Researcher: The target is a response regulator receiver from Zunongwangia.

Target sequence: MPKTFHTYIIDDDPVFIFGLKFLLNMENFAQQIKTFANGEEAIAELQKNKKLPEIIFLDLNMPVMDGWEFLDWFVLQEKLAPIAIYVTSSSIDPRDLDRVKKYGAKIRGYLYKPLHKEQIDNIRKDVEE

Starting nanobody, numbered sequentially along the chain: QVQLVESGGGLVQAGGSLRLSCAASGATFSVNIYTWFRQAPGKEREFVAAVNNIGGRTTYLPSVKGRFTISRDNAKNTVYLQMSSLKPEDTAVYYCGGKSSFVNFRKSEGRYWGQGTQVTVSS

Predicted structure:
Amino acid sequence: MPKTFHTYIIDDDPVFIFGLKFLLNMENFAQQIKTFANGEEAIAELQKNKKLPEIIFLDLNMPVMDGWEFLDWFVLQEKLAPIAIYVTSSSIDPRDLDRVKKYGAKIRGYLYKPLHKEQIDNIRKDVEE
Amino acid sequence: QVQLVESGGGLVQAGGSLRLSCAASGATFSVNIYTWFRQAPGKEREFVAAVNNIGGRTTYLPSVKGRFTISRDNAKNTVYLQMSSLKPEDTAVYYCGGKSSFVNFRKSEGRYWGQGTQVTVSS
């Protein structure tokens, strides 16, 4: 039986959140899914000294604290280094991908929305490597 | 894997037009976004235009918006860049790029490039 993952979705788009939760459940990917509408809410949860997620799906464009601001904070957190973070984006501008890549080895990959089974399969392989 | 081959470059007078083609082959169903980039001598590679795999969404470098049009022919697995009102500053090698829906940073997978085609705009 494939492993399931404690998962965060950080995205302000409820349509995308619903679609991704549905997909993750259909693929038996997630043990638990927590969702956050912005980076600030996600940071508050990550700081509670509780069980950390194994995987984060992070959108870049959000109110209050966007995905760039979240990444700036995230890459400085040594205790969060085991978390596999994947950036999700609806932007077709390659400069966004290039900017994410500059955050270095702490970011696993970049996903163009919408997500489908193939991407979930590839993420599972990447995490289980 | 995906192979990309550009064609249609050449010498053209300022104010003229060219259409570049990018023929895609291999696992093309995995490519989500096609791009055109250009690189002039001594300069960094510059984004020009992008289109998603169904041809519905596009974006352009501001300096070419209104003059260049990116499009895709799904039946031919070919991406086009229609260039009009060409200027000498458009002179560059033009590269076709592809991005899969998942770009894996650790394995350097999910981005593809062609060899380029030369466009020269004379004054």
């Amino acid at each position: 039986m494939p492993k399931t993952f404690h998962t965060y979705i950080i995205d302000d788009d409820p349509v995308f959140i619903f679609g991704l939760k549905f997909l993750l459940n259909m693929e038996n990917f997630a043990q638990q899914i927590k969702t956050f509408a912005n980076g600030e809410e996600a940071i508050a949860e990550l700081q509670k000294n509780k069980k950390l997620p194994e995987i984060i799906f992070l959108d870049l464009n959000m109110p209050v604290m966007d995905g760039w601001e979240f990444l700036d904070w995230f890459v400085l957190q040594e205790k969060l280094a085991p978390i596999a973070i994947y950036v999700t984006s609806s932007s077709i501008d390659p400069r966004d991908l290039d900017r994410v890549k500059k955050y270095g080895a702490k970011i696993r990959g970049y996903l163009y929305k919408p997500l489908h089974k193939e991407q979930i399969d590839n993420i599972r392989k990447d995490v289980e490597e | 894997q995906v192979q990309l081959v550009e064609s249609g470059g050449g010498l053209v007078q300022a104010g003229g037009s060219l259409r570049l083609s990018c023929a895609a082959s291999g696992a093309t169903f995995s490519v989500n976004i096609y791009t055109w980039f250009r690189q002039a001598p001594g300069k960094e590679r510059e984004f020009v235009a992008a289109v998603n795999n169904i041809g519905g969404r596009t974006t352009y470098l501001p300096s070419v918006k209104g003059r260049f049009t990116i499009s895709r022919d799904n039946a031919k697995n070919t991406v086009y860049l229609q260039m009009s009102s060409l200027k000498p500053e458009d002179t560059a090698v033009y590269y076709c790029g592809g991005k899969s829906s998942f770009v894996n940073f650790r394995k350097s997978e999910g981005r593809y490039w062609g060899q380029g085609t030369q466009v020269t705009v004379s004054s």

All structures and outcomes here are computer predictions, with no binding measurements behind them.

The first step gives the binder arginine in place of Asn32, valine in place of Ala50 and threonine in place of Asn52. What happens?

Modeller: It scores level with the start, which remains the current lead. In CDR1, Arg32 still rests against target Tyr112 and adds a hydrogen bond to the backbone of target Lys113. In CDR2, Val50 keeps alanine's contact with target Ile92, and Thr52 sits closer to it. The extra contacts bring no net benefit.

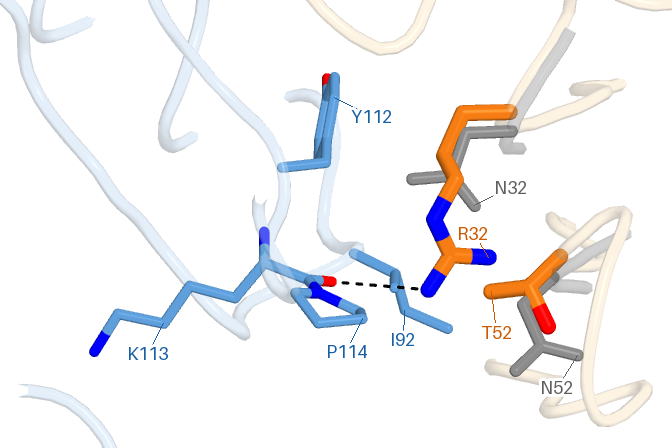
Arginine in place of Asn32 and threonine in place of Asn52 near target Ile92, Tyr112 and Lys113, with old side chains gray, new ones orange and target residues blue. These views use one predicted model apiece and draw its polar contacts as dashes; the text follows the consensus of the predictions, so the two can differ.

Researcher: What about valine in place of Phe29 and tyrosine in place of Phe105?

Modeller: That is a predicted loss. Binder Phe29 only grazed the target, but Phe105 in CDR3 nestled among target Val100, Lys101 and Ile107 through Tyr110. A hydroxyl may be unwelcome there, though the variant has no reliable pose to confirm it.

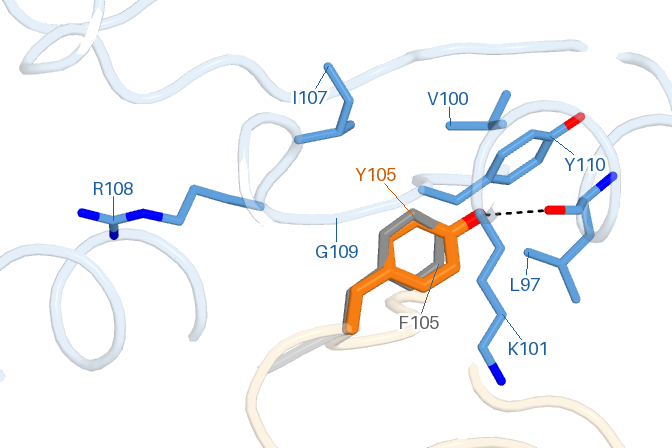
Tyrosine in place of Phe105, with target Val100, Lys101, Ile107 and Tyr110.

Researcher: And phenylalanine in place of Asn32, valine in place of Val33's predecessor Ile33, and tryptophan in place of Glu109?

Modeller: A large predicted gain makes this the current lead. Phe32 offers target Tyr112 an aromatic partner, and Val33 keeps the contacts with target Ile92 and Tyr112. Trp109 reaches target Asn122, where glutamate had no lasting contact. The added nonpolar packing may help, even though binder Arg111 loses its salt bridge to target Asp98.

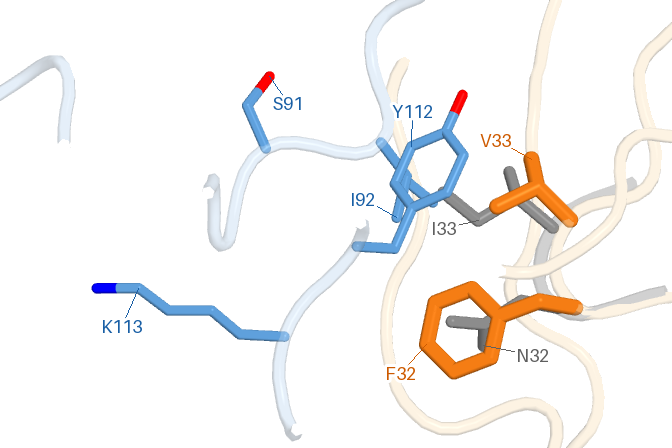
Phenylalanine in place of Asn32 and valine in place of Ile33, with target Ile92 and Tyr112.

Researcher: How does it fare with asparagine in place of Val103 and isoleucine in place of Phe105?

Modeller: It is predicted to bind far worse. Both original residues touched target Leu97 and made backbone hydrogen bonds, Val103 with target Tyr110 and Phe105 with target Arg108. Adding polarity and removing a ring could disturb this pairing, but the variant's placement is too uncertain to tell.

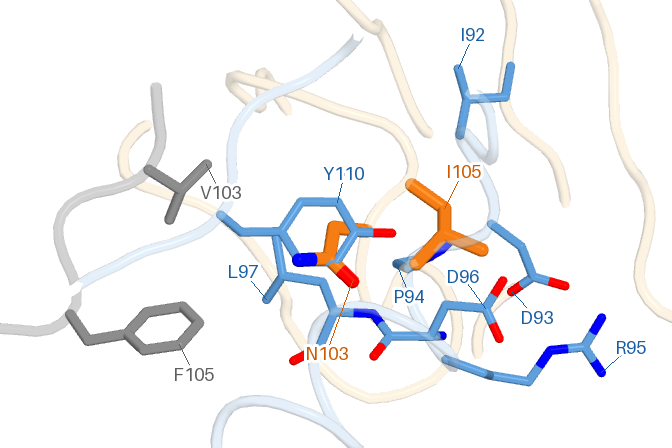
Asparagine in place of Val103 and isoleucine in place of Phe105, overlaid on the earlier pose near target Leu97 and Tyr110.

Researcher: Next comes proline in place of Thr59 and leucine in place of Lys99.

Modeller: This scores far above the current lead and replaces it. Pro59 in CDR2 keeps threonine's contacts with target Ile92 and Asp93. In CDR3, Lys99 lay against target Leu97, whereas Leu99 meets target Tyr112. An uncharged side chain plausibly suits these greasy neighbours. Binder Arg111 regains its salt bridge, while Arg57 lets go of target Ser90 and Ile92.

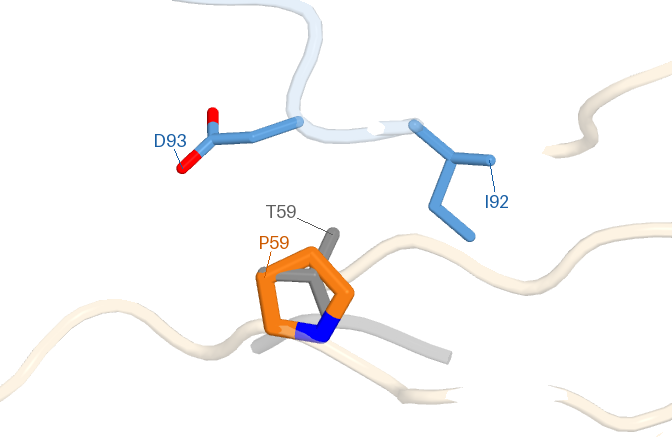
Proline in place of Thr59, beside target Ile92 and Asp93.

Researcher: What follows from isoleucine in place of Val33, tyrosine in place of Phe102 and tyrosine in place of Arg111?

Modeller: The result is a much poorer predicted binder. Ile33 keeps its neighbours, and Tyr102 occupies phenylalanine's site among target Tyr86, Leu111, Asn122 and Ile123. Binder Tyr111 touches target Leu97 but cannot form the salt bridge to Asp98. Losing that bridge or burying the hydroxyl at 102 could be costly.

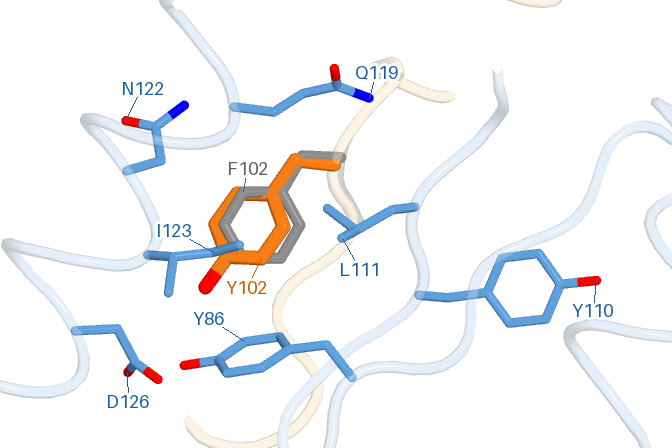
Tyrosine in place of Phe102, among target Tyr86, Leu111, Asn122 and Ile123.

Researcher: Now take serine in place of Phe29, isoleucine in place of Val31, tyrosine in place of Thr35 and threonine in place of Pro59.

Modeller: It is predicted to bind better and becomes the current lead. Binder positions 29 and 31 have no lasting target contact before or after. Tyr35 sets a ring against target Pro94, where threonine sat, a pairing that often packs well. Thr59 touches only target Asp93, and binder Arg57 recovers target Ile92 and its hydrogen bond to the Ser90 backbone. No edit can be credited alone.

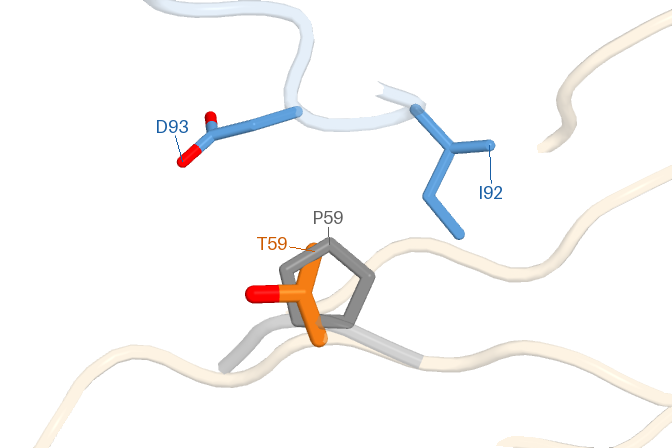
Threonine in place of Pro59, beside target Ile92 and Asp93.

Researcher: What do leucine in place of Phe32 and glycine in place of Ser101 do?

Modeller: They bring a large predicted loss. Leu32 still touches target Tyr112, but without a ring. Gly101 keeps its backbone bond to that tyrosine, yet loses serine's packing and hydrogen bond with target Gln119. Glycine may also loosen CDR3.

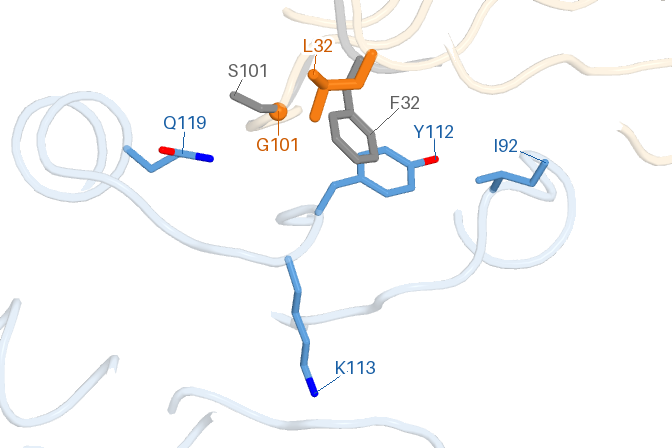
Leucine in place of Phe32 and glycine in place of Ser101, with target Tyr112 and Gln119.

Researcher: And threonine in place of Phe32, threonine in place of Arg57 and serine in place of Lys107?

Modeller: That scores below the current lead. Thr32 offers target Tyr112 less surface. Thr57 stays on target Ile92 but drops the bond to the Ser90 backbone, and Ser107 gives up lysine's salt bridge to target Glu129. The shorter side chains probably lack the reach.

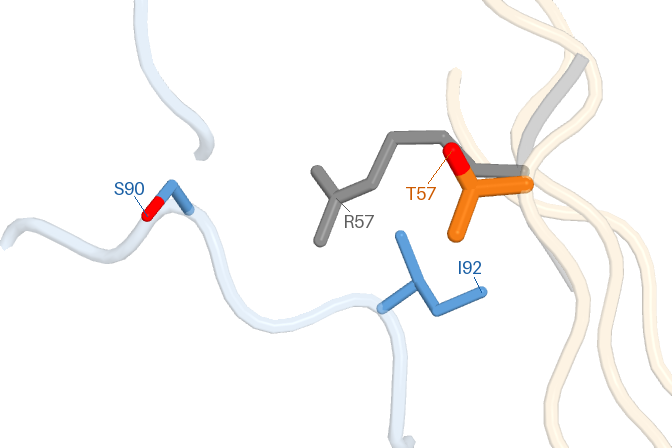
Threonine in place of Arg57, near target Ser90 and Ile92.

Researcher: How about isoleucine in place of Thr59 and tyrosine in place of Leu99?

Modeller: The prediction is essentially unchanged, so the current lead stays. Ile59 adds contact with target Ile92. Tyr99 keeps leucine's contacts with target Pro94 and Leu97, but trades Tyr112 for a hydrogen bond to the Ser91 backbone. These shifts may cancel.

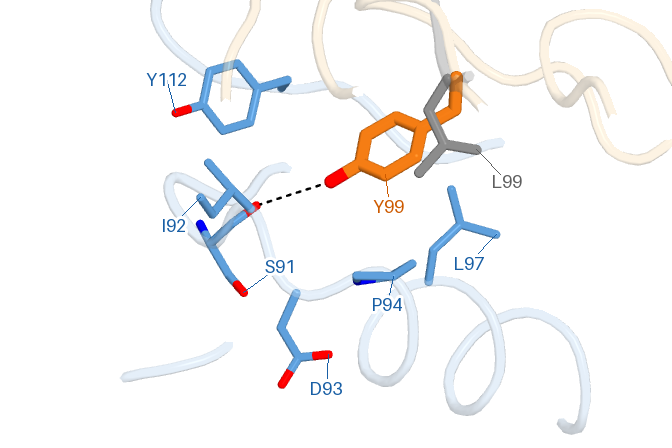
Tyrosine in place of Leu99, with target Ser91, Pro94, Leu97 and Tyr112.

Researcher: What happens with tryptophan in place of Thr58 and lysine in place of Arg111?

Modeller: It scores far below the current lead. Binder position 58 only brushes target Ile92 either way. Lys111 preserves the salt bridge to target Asp98 but loses arginine's packing on Leu97, and binder Ala50 leaves target Pro94. Charge alone may not suffice, though these small changes hardly explain such a drop.

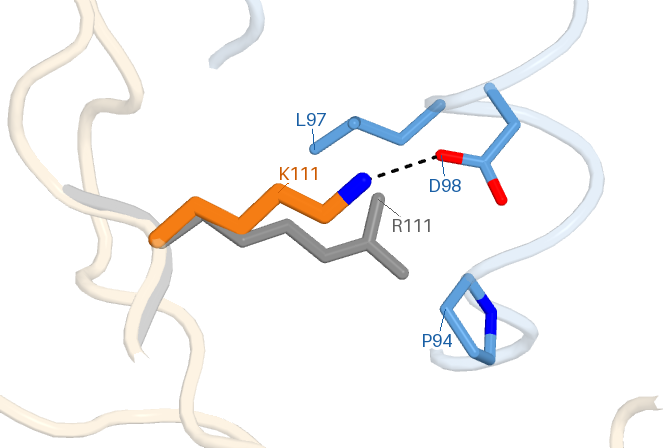
Lysine in place of Arg111, near target Leu97 and Asp98.

Researcher: Then isoleucine in place of Phe102 and methionine in place of Phe105?

Modeller: This is a poorer predicted binder. Ile102 keeps target Leu111 and picks up Gln119, but loses Tyr86, Asn122 and Ile123. Met105 retains most of phenylalanine's contacts, except target Tyr110. Both are hydrophobic, which suggests that shape matters too.

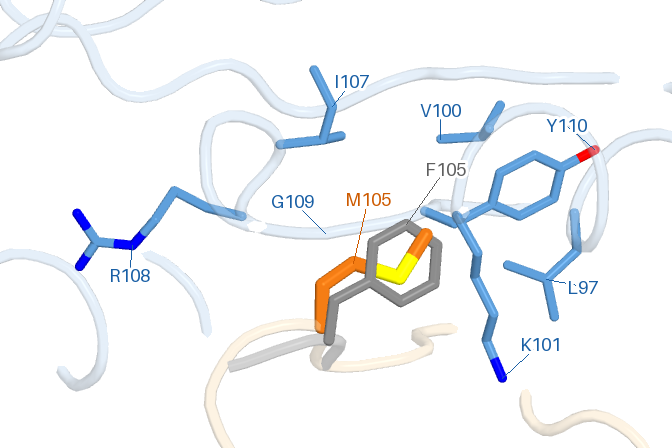
Methionine in place of Phe105, among target Leu97, Val100, Lys101 and Tyr110.

Researcher: What about glutamate in place of Ser101 and alanine in place of Val103?

Modeller: The predicted loss is large. Glu101 keeps serine's contacts with target Tyr112 and Gln119, though it brings a negative charge near target Glu118. Ala103 holds the backbone bond to target Tyr110 but no longer reaches Leu97. Backbone pairing apparently needs suitable side chains around it.

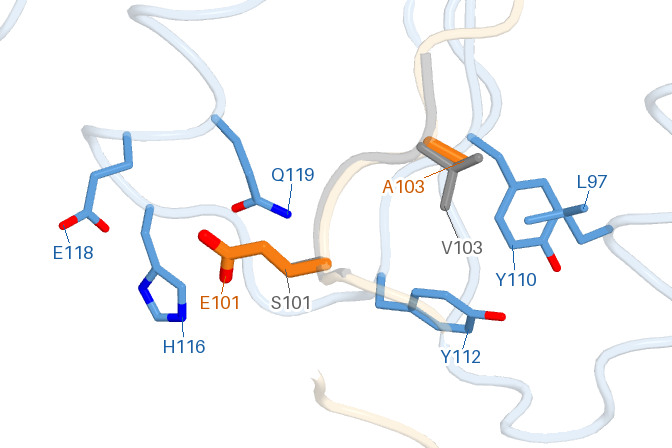
Glutamate in place of Ser101 and alanine in place of Val103, with target Leu97, Tyr110, Tyr112 and Gln119.

Researcher: And phenylalanine in place of Val103 with glutamate in place of Phe105?

Modeller: That pair is predicted to bind much worse. Phe103 touches target Leu97 and Lys101 but loses the backbone bond to Tyr110. Glu105 abandons phenylalanine's pocket and its backbone bond to target Arg108, making only glancing contacts. A carboxylate probably suits that largely nonpolar site badly.

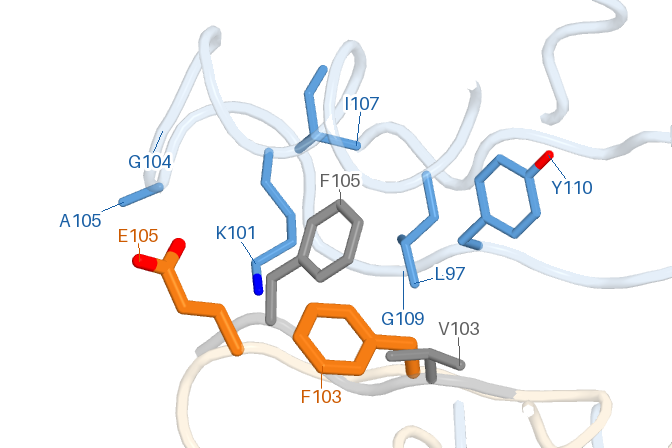
Phenylalanine in place of Val103 and glutamate in place of Phe105, near target Leu97, Lys101 and Tyr110.

Researcher: Consider glycine in place of Phe32, lysine in place of Arg57, histidine in place of Arg106 and phenylalanine in place of Arg111.

Modeller: It falls far below the current lead in score. Gly32 scarcely meets target Tyr112, while Lys57 preserves arginine's contacts. His106 hydrogen-bonds to target Arg108, easing a likely repulsion, but loses the salt bridge to Asp126. Phe111 loses the bridge to target Asp98 and only skims Leu97. Any of these losses could contribute.

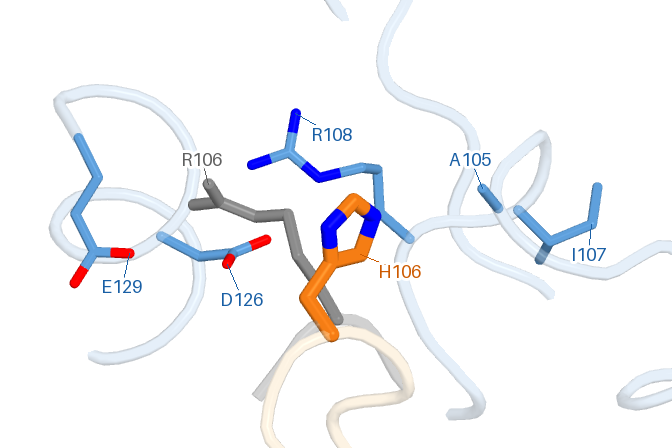
Histidine in place of Arg106, with target Arg108, Asp126 and Glu129.

Researcher: What comes of asparagine in place of Phe32, asparagine in place of Tyr35, alanine in place of Leu99 and tyrosine in place of Arg111?

Modeller: They give a predicted loss. Asn32 and Asn35 still touch target Tyr112 and Pro94 respectively, without the rings. Ala99 keeps target Tyr112 but loses Pro94 and Leu97. Binder Tyr111 replaces the salt bridge to target Asp98 with a hydrogen bond. Thinner packing is a plausible cause.

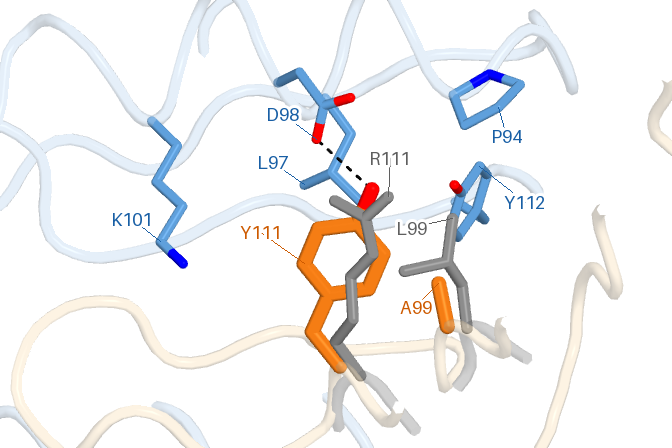
Alanine in place of Leu99 and tyrosine in place of Arg111, with target Pro94, Leu97, Asp98 and Tyr112.

Researcher: Which design comes out best?

Modeller: The one from the seventh step, predicted to bind far better than the start. It carries Ser29, Ile31, Phe32, Val33, Tyr35, Leu99 and Trp109, with Thr59 restored.

Final sequence: QVQLVESGGGLVQAGGSLRLSCAASGATSSIFVYYWFRQAPGKEREFVAAVNNIGGRTTYLPSVKGRFTISRDNAKNTVYLQMSSLKPEDTAVYYCGGLSSFVNFRKSWGRYWGQGTQVTVSS

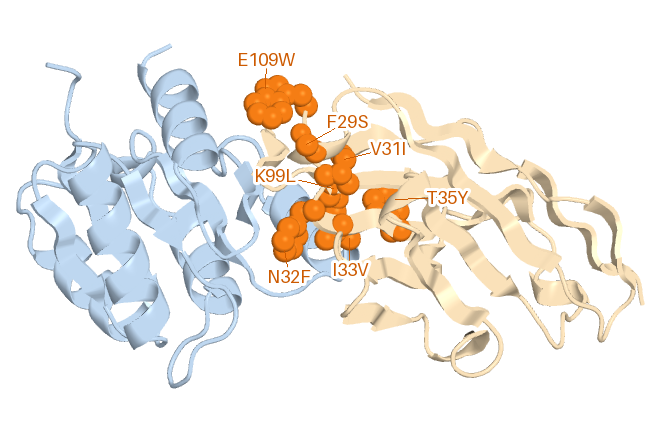
The whole final complex, with the target pale blue, the binder pale orange and side chains that differ from the start as orange spheres.

Researcher: What does this target want from a binder?

Modeller: Every step combines edits, so individual preferences are inferences. The predictions favor a CDR3 that pairs its backbone with target Arg108, Tyr110 and Tyr112. Along it, they favor binder Ser101 beside target Gln119, compact hydrophobic Val103 on target Leu97, and phenylalanines at binder positions 102 and 105.

Around that core, they favor rings at binder 32 and 35, against target Tyr112 and Pro94, a sizeable uncharged residue at 99, and tryptophan at 109. Binder Phe37 and Phe47 also cover target Pro94. At the edges, binder Arg106, Lys107 and Arg111 meet target Asp126, Glu129 and Asp98, while position 59 appears tolerant.

The predictions argue against replacing either CDR3 phenylalanine, even with tyrosine, altering binder Ser101 or Val103, shrinking Phe32, or exchanging Arg111, even for lysine.